# Mutating a nanobody against a putative kinase from Paracoccaceae

Target, a putative kinase from Paracoccaceae: MIDWTQVDEMKLEMGTGFNEVVSMFLDEVGEVIARLESGADPETLGADLHFLKGATLNLGFSDFADMCESGERLVQQDRGDAVDIDALLVCYRASREVFCARLALNAA

Starting nanobody, numbered sequentially along the chain: QVQLQESGGGLVQAGGSLRLSCVASGRDFTQGFIVWFRQAPGKERKFVAAIMQYRIGMAESVKGRFTISRDNAKNTVHLQMNSLKPEDTAVYYCHSMINQMVQVYWGKGTQVTVSS

Structure prediction before any mutation:
């Protein structure tokens, strides 16, 4: 679910700035997630999945990033209606909960 | 591969200003996350500022004095530092999180020295 080796390495590199950078990543990702929760837009779905893949991979959300990549490939094949948005959201929420709990961050 | 080059450091009197630049070669900054850190001798590296696709973050100690901006056409991020204090003395590093990979790219740093 989470690549904790990657997260621990990022924490060591960033030192005292880690929580602020992580919070900024989570806020930016959260805006895109909120759009998906309101209903996927076929015109933006591919770009949103591409963004979510890259941003959450930086947070070590390896399972969620893989789902975003698979969804992105479906959109590229003109099969965007086959993307399981509900499954993506469940994986994201589970990943975020585990991530924030271990790092002692507030789940917002 | 990404190479980062910081510039714009120097010696400045307290209350003065400096503008740091971070230039990337070989990669596009347009979707990258760029973070400035600073490190005084014998101290741990500390976060200064970050610029992402939609958001800017600033350390509390520099809010209102520093601003961060990005010129995507030149693959450059700027850190404008105003009202400099001796406590801002450090080597300033640019750090990049580009291309969905967790490869840490650091520049050599640029020295900022603020005299009282």
């Amino acid at each position: 679910m989470i690549d904790w080796t990657q997260v621990d390495e990022m924490k060591l590199e960033m030192g005292t700035g880690f929580n602020e950078v992580v919070s900024m990543f989570l806020d930016e990702v959260g805006e895109v997630i909120a759009r998906l929760e309101s209903g996927a837009d076929p015109e933006t779905l591919g770009a949103d999945l591409h963004f979510l893949k890259g941003a959450t991979l930086n947070l070590g959300f390896s399972d969620f990033a893989d789902m975003c990549e698979s969804g992105e490939r479906l959109v590229q094949q003109d099969r965007g209606d086959a993307v399981d948005i509900d499954a993506l959201l469940v994986c994201y929420r589970a990943s975020r909960e585990v991530f924030c709990a271990r790092l002692a961050l507030n789940a917002a | 591969q990404v190479q980062l080059q910081e510039s714009g450091g120097g010696l400045v009197q307290a209350g003065g200003s400096l503008r740091l630049s971070c230039v990337a070669s070989g990669r596009d900054f347009t979707q990258g996350f760029i973070v400035w850190f600073r490190q005084a001798p014998g101290k741990e590296r500390k976060f200064v500022a970050a610029i992402m696709q939609y958001r800017i973050g600033m350390a509390e100690s520099v809010k209102g004095r520093f601003t961060i901006s990005r010129d995507n056409a030149k693959n450059t991020v700027h850190l404008q530092m105003n009202s400099l204090k001796p406590e801002d003395t450090a080597v300033y590093y640019c750090h990049s999180m580009i291309n969905q990979m967790v490869q840490v790219y650091w520049g050599k740093g640029t020295q900022v020295t603020v005299s009282s």

All structures and effects described here are a structural model's predictions, plausible but unverified by experiment.

## 1. V35R/R55L

In the binder, V35 of CDR1 has no steady contact, while R55 of CDR2 lies against target D27 and forms a salt bridge with E31. I'd call V35R/R55L a predicted loss for binding. The variant cannot be placed reliably on the target, so no contacts explain the result, and the starting design stays.

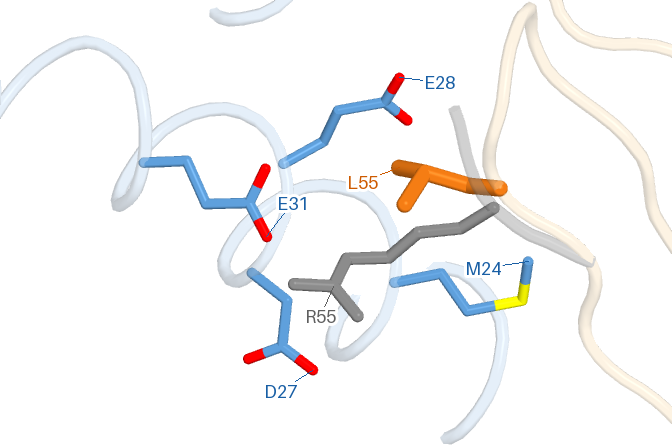
R55L is overlaid on the earlier pose near target D27 and E31, with the old side chain gray, the new one orange and the target blue. These views use one predicted model apiece and draw its polar contacts as dashes; the text goes by what most predictions agree on, which may be fewer bonds.

## 2. R55N/V102L

This step replaces R55, the partner of target E31, and CDR3's V102, which touches target Q6. By the model's reckoning, the variant binds about as well as the starting design, which is retained. N55 hydrogen-bonds to target E28, perhaps offsetting the lost salt bridge, while L102 only grazes Q6.

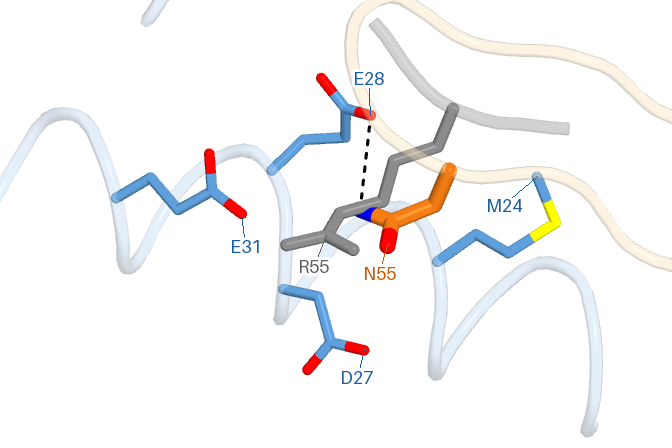
R55N is shown with target D27, E28 and E31.

## 3. M97R

Binder M97, in CDR3, rests on target M10 and M14. With this mutation, the binder is predicted to bind far better, and it becomes the best design so far. R97 still packs against M10 while adding a salt bridge to target E13 and a hydrogen bond to N58. Arginine probably suits this mixed surface because its hydrocarbon stem can cover methionine while its charged tip reaches polar partners.

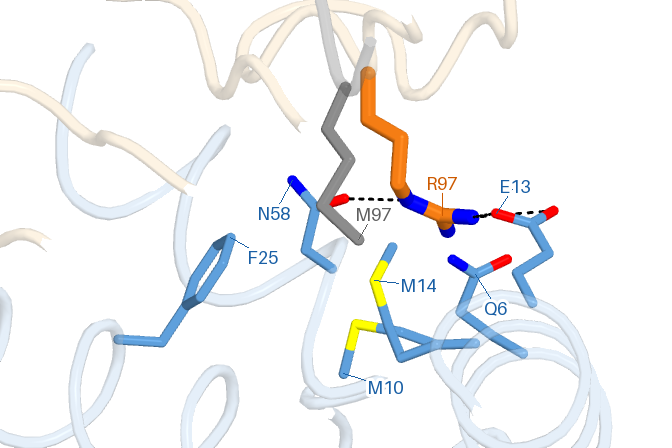
M97R is shown with target M10, E13, M14 and N58.

## 4. G57S

Binder G57, in CDR2, only brushes target E20 and M24. With G57S introduced, predicted affinity falls, and glycine stays. S57 settles against E20, but binder A50 loses contact with M24, suggesting that even a small side chain disturbs the fit nearby.

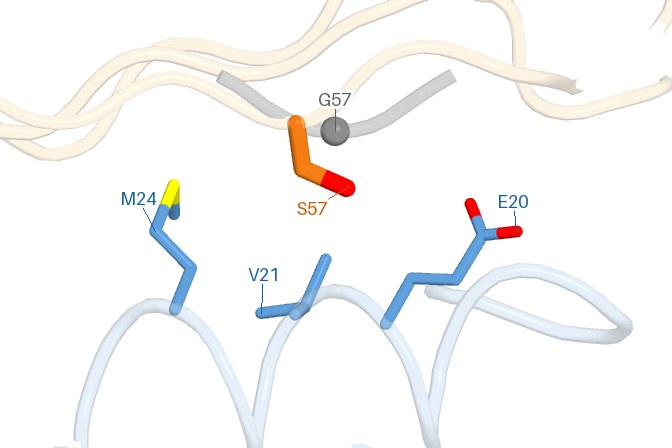
G57S is shown with target E20, V21 and M24.

## 5. R55H

Binder R55 now lies along target M24, D27 and E28, with a backbone hydrogen bond to E28 and its salt bridge to E31. I'd call R55H neutral for predicted binding, and it is not adopted. H55 hydrogen-bonds to E28 and E31, so polar contacts can apparently stand in for the charge pair.

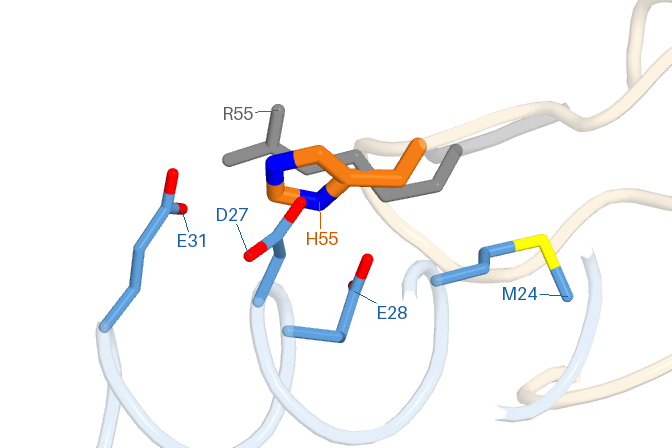
R55H is shown with target D27, E28 and E31.

## 6. V35F

Binder V35 now touches target M14. By the model's reckoning, V35F binds more weakly than the best design so far and is dropped. F35 leaves M14 for target V21 and F25, while binder F33 shifts from M14 and V21 toward F51 and A55. The added ring seems to displace a neighbor that was already well seated.

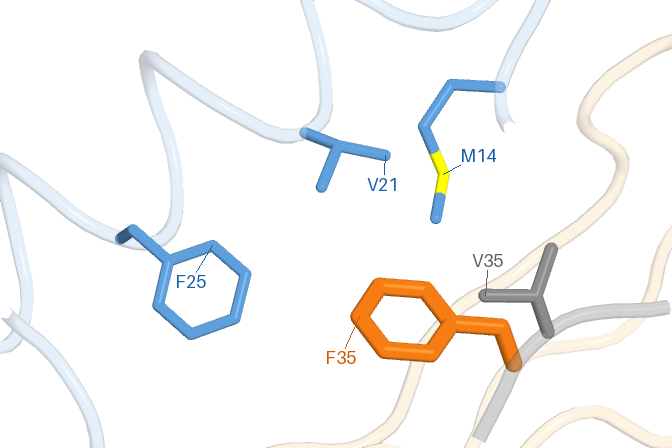
V35F is shown with target M14, V21 and F25.

## 7. A50P/R55Y/N99S

Binder A50, in CDR2, sits on target M24, and R55 pairs with E31. CDR3's N99 touches target G54 and hydrogen-bonds to N58. With these mutations, modelled binding is far worse, and none is kept. P50 still meets M24, but Y55 loses D27 and E31, and S99 loses N58. The missing polar contacts may contribute, as may proline's constraint on the backbone.

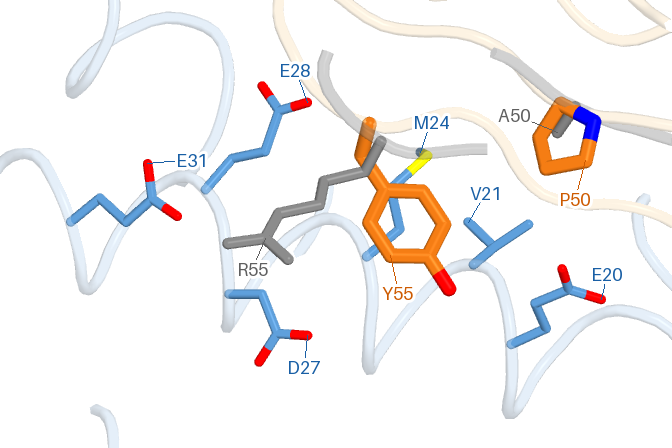
R55Y and A50P are shown with target M24, D27, E28 and E31.

## 8. F33L/A50I

CDR1's F33 covers target M14, V21 and F25, and A50 contacts M24. With F33L/A50I introduced, predicted affinity drops sharply, and the pair is discarded. L33 keeps only F25, while I50 spreads over V21 and M24. Binder F47, M52 and R55 each lose some packing, which could reflect crowding by isoleucine, although neither mutation is isolated.

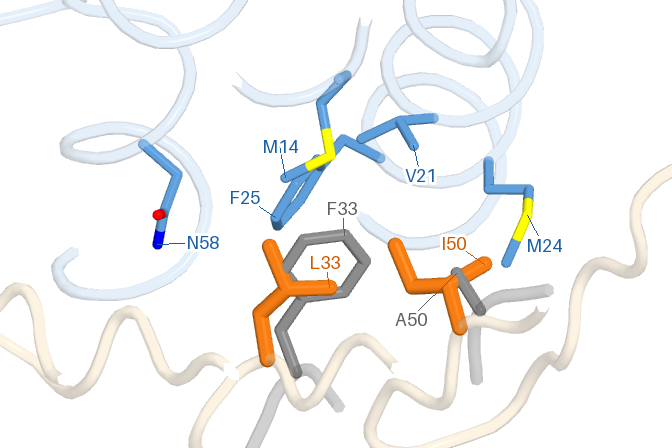
F33L and A50I are shown with target M14, V21, M24 and F25.

## 9. R97G

Binder R97 engages target M10, E13 and N58. I'd call R97G a loss for predicted binding, so arginine remains. G97 hydrogen-bonds to N58 through its backbone but gives up M10 and E13. Since methionine also fares worse here despite touching M10, the salt bridge is probably much of arginine's advantage.

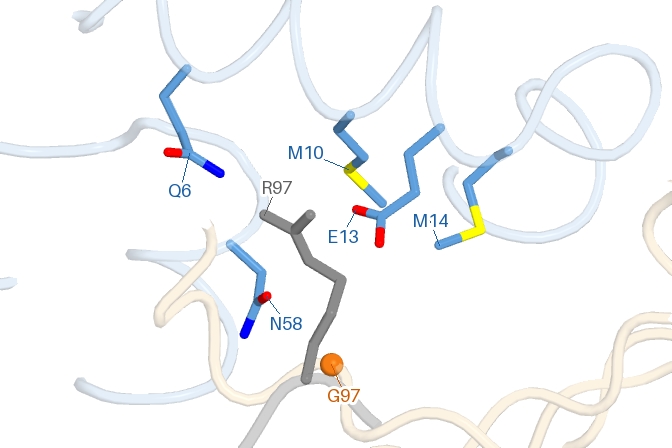
R97G is shown with target M10, E13 and N58.

## 10. Q100D

CDR3's Q100 skims target H50, K53, G54 and L57. By the model's reckoning, Q100D matches the best design so far without replacing it. D100 merely brushes H50 and K53 and forms no salt bridge, consistent with a peripheral position.

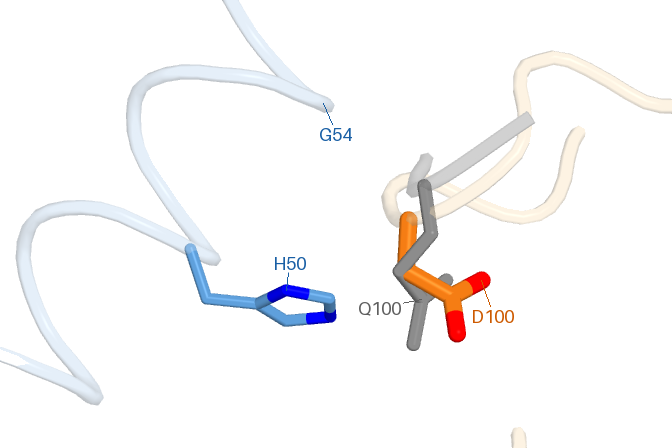
Q100D is shown with target H50 and G54.

## 11. M52F/Q53R/Q100D

In CDR2, M52 lies on target M24, F25, E28 and F51, and Q53 touches F51; Q100 is at the interface's edge. With this combination, the binder is predicted to bind better, and all three mutations are carried forward. F52 keeps methionine's partners and adds target A55, while D100 has no steady contact. R53 forms a salt bridge to E28, and R55 gains salt bridges to D27 and E28, although binder Y54 leaves E28. A ring among hydrophobic residues and more positive charge beside the acidic ones are both plausible contributors.

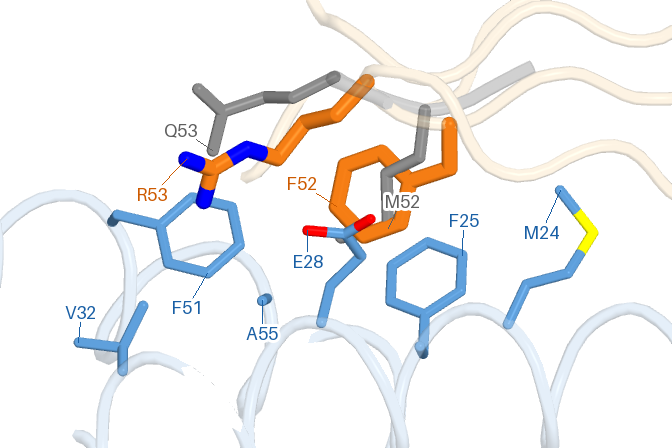
M52F and Q53R are shown with target M24, F25, E28, F51 and A55.

## 12. R55P/G57Y

Binder R55 now pairs with target D27, E28 and E31, while G57 hardly meets E20 and M24. With R55P/G57Y introduced, computed affinity falls steeply, and both are rejected. P55 makes no salt bridges, Y57 leans on E20, and binder F52 loses M24. Lost charge pairing and a distorted CDR2 could both be responsible.

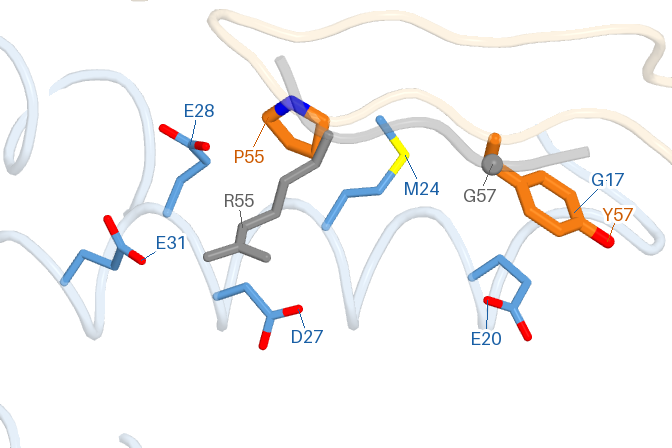
R55P and G57Y are shown with target E20, M24, D27, E28 and E31.

## 13. A50L/M58Y

Binder A50 packs against target M24, and CDR2's M58 grazes E20. I'd call A50L/M58Y a large predicted loss, and it goes no further. The new residues make the same contacts as the old, leaving the result unexplained, though every variant that replaces A50 has fared badly.

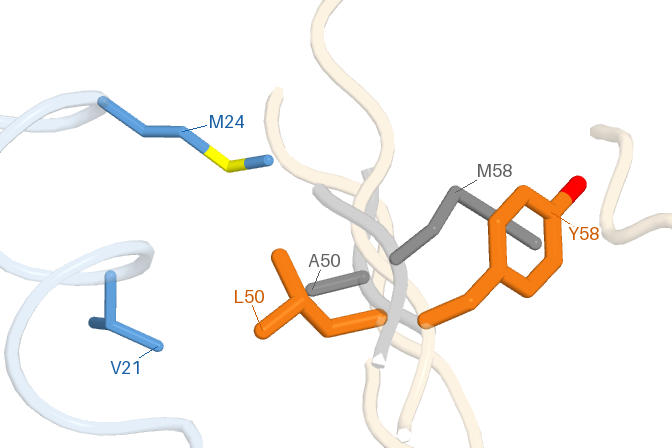
A50L and M58Y are shown with target V21 and M24.

## 14. F33Y/V35I/N99Q

Binder F33 covers target M14, V21 and F25, V35 touches M14, and N99 touches G54. By the model's reckoning, this variant is far weaker than the best design so far, which stands. I35 keeps M14, but Y33 holds only F25, Q99 just skims N58, and binder R97 loses M10 and N58. Tyrosine's hydroxyl may suit this nonpolar patch poorly, though the other mutations could share the blame.

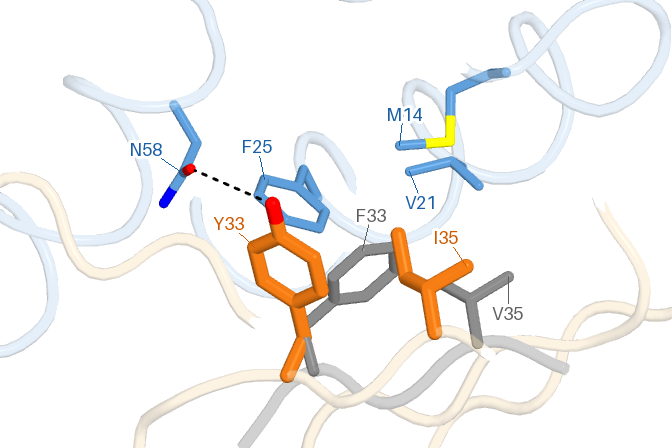
F33Y and V35I are shown with target M14, V21 and F25.

## 15. F33H/F52G

Binder F33 and F52 both meet target F25, and together span the patch from M14 to F51 and A55. With both replaced, predicted binding is far worse, so the rings stay. H33 touches M24 and F25 and hydrogen-bonds to E28, G52 makes almost no contact, and binder R53 loses its salt bridge. New hydrogen bonds seemingly cannot repay so much lost hydrophobic packing.

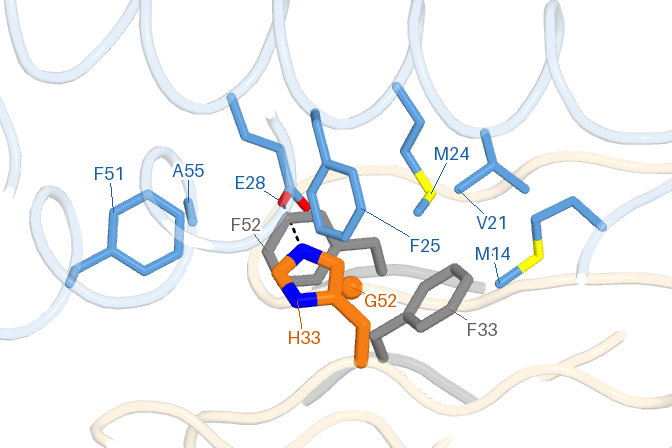
F33H and F52G are shown with target V21, M24, F25, E28 and F51.

## 16. I51Y/F52H/R55K

In CDR2, I51 grazes target M24, F52 covers the patch around F25, and R55 pairs with D27, E28 and E31. With these mutations introduced, modelled affinity falls a long way, and none is retained. Y51 has no steady contact, while H52 keeps phenylalanine's partners and hydrogen-bonds to E28. K55 forms a salt bridge only with E31, and R53 loses its own to E28. Reduced charge pairing and a polar ring on a hydrophobic surface are possible causes.

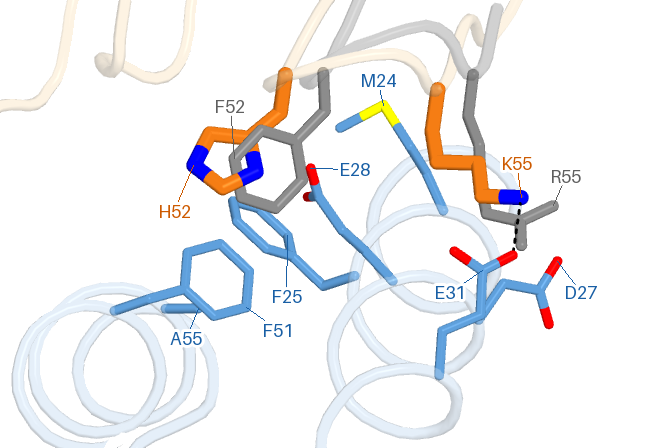
F52H and R55K are shown with target F25, D27, E28, E31 and F51.

## 17. R55P

Here binder R55, the partner of target D27, E28 and E31, changes alone. I'd call R55P a large loss for predicted binding, and arginine stays. No reliable complex emerges. Because asparagine and histidine were tolerated in earlier designs, proline's rigid backbone and inability to donate hydrogen bonds may matter beyond the lost charge.

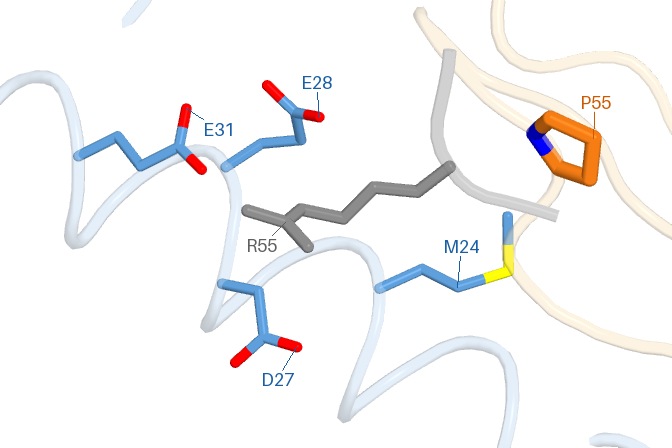
R55P is overlaid on the earlier pose near target D27, E28 and E31.

## 18. F33L/N99L

Binder F33 lies on target M14, V21 and F25, while N99 touches G54. By the model's reckoning, this variant binds more strongly, and both mutations join the best design so far. L33 keeps V21 and F25, and L99 reaches F25 and F51 as well as G54, although binder F52 loses A55. The two leucines may share the hydrophobic patch, with the smaller residue at 33 making room for L99. F33L fared badly alongside A50I, so its effect may depend on its partners.

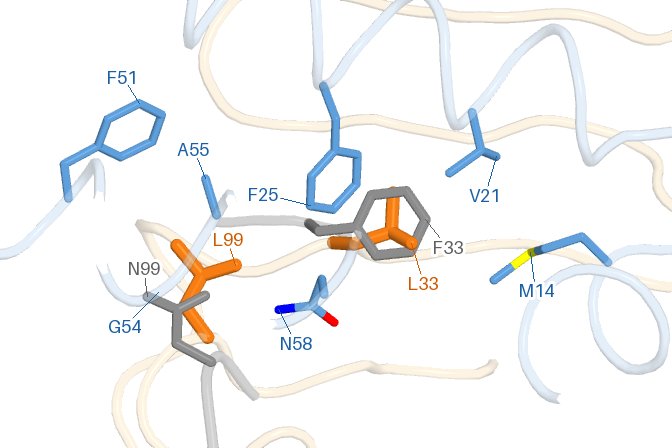
N99L and F33L are shown with target V21, F25, F51 and G54.

## 19. F52L/V102F/V104N

Binder F52 covers target M24, F25, E28 and F51; in CDR3, V102 touches L57 and V104 brushes E13. With these mutations, the binder is expected to bind about as well as before, and they are not adopted. L52 loses F51, F102 adds target Q6 and N58, and N104 remains marginal. Gains and losses in packing may cancel.

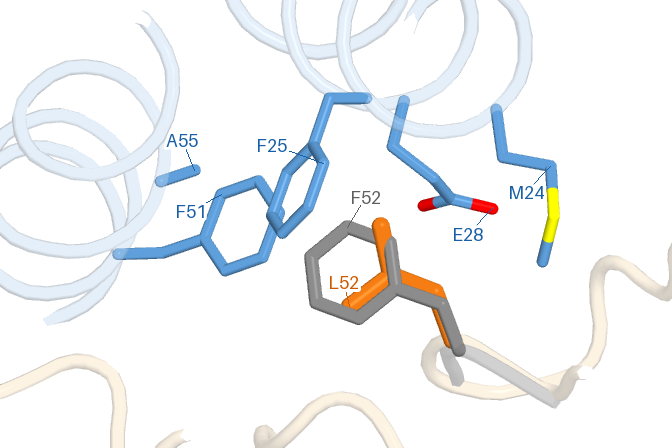
F52L is shown with target M24, F25, E28 and F51.

## What the predictions favor

The best design overall comes from step 18 and carries F33L/M52F/Q53R/M97R/N99L/Q100D. It is predicted to bind far better than the starting nanobody, with a confidently modelled interface.

Final sequence: QVQLQESGGGLVQAGGSLRLSCVASGRDFTQGLIVWFRQAPGKERKFVAAIFRYRIGMAESVKGRFTISRDNAKNTVHLQMNSLKPEDTAVYYCHSRILDMVQVYWGKGTQVTVSS

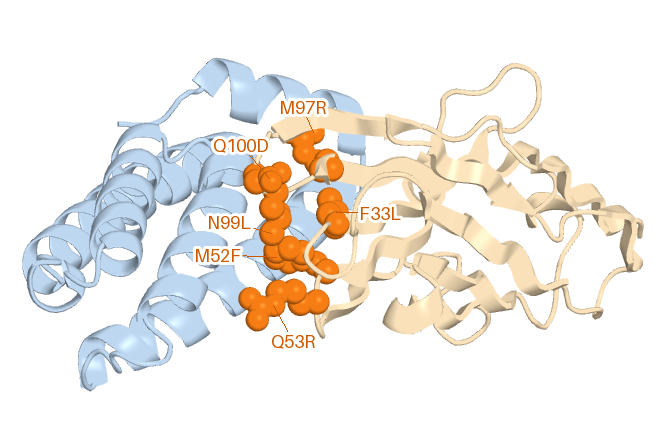
The final complex shows the target in pale blue, the binder in pale orange and the mutated side chains as orange spheres.

The predictions favor nonpolar side chains over the target's helical patch of V21, M24, F25 and F51. Binder L33, F52 and L99 converge on F25, while V35 and framework F37 cover M14. Variants that put tyrosine or histidine at 33, or glycine or histidine at 52, all fare badly, though always alongside other mutations.

On the acidic flanks, the model prefers arginine. Binder R97, which engages target M10, E13 and N58, gives the clearest gain from a single mutation. On the other side, R53 and R55 meet the target around E28 and E31, although hydrogen-bonding residues also serve at 55 in earlier designs. Position 100 appears to matter little.

The predictions argue against proline at 55, glycine at 97 and added bulk at 35 or 57. Alanine also looks safest at 50, although its replacements were tested only in combination.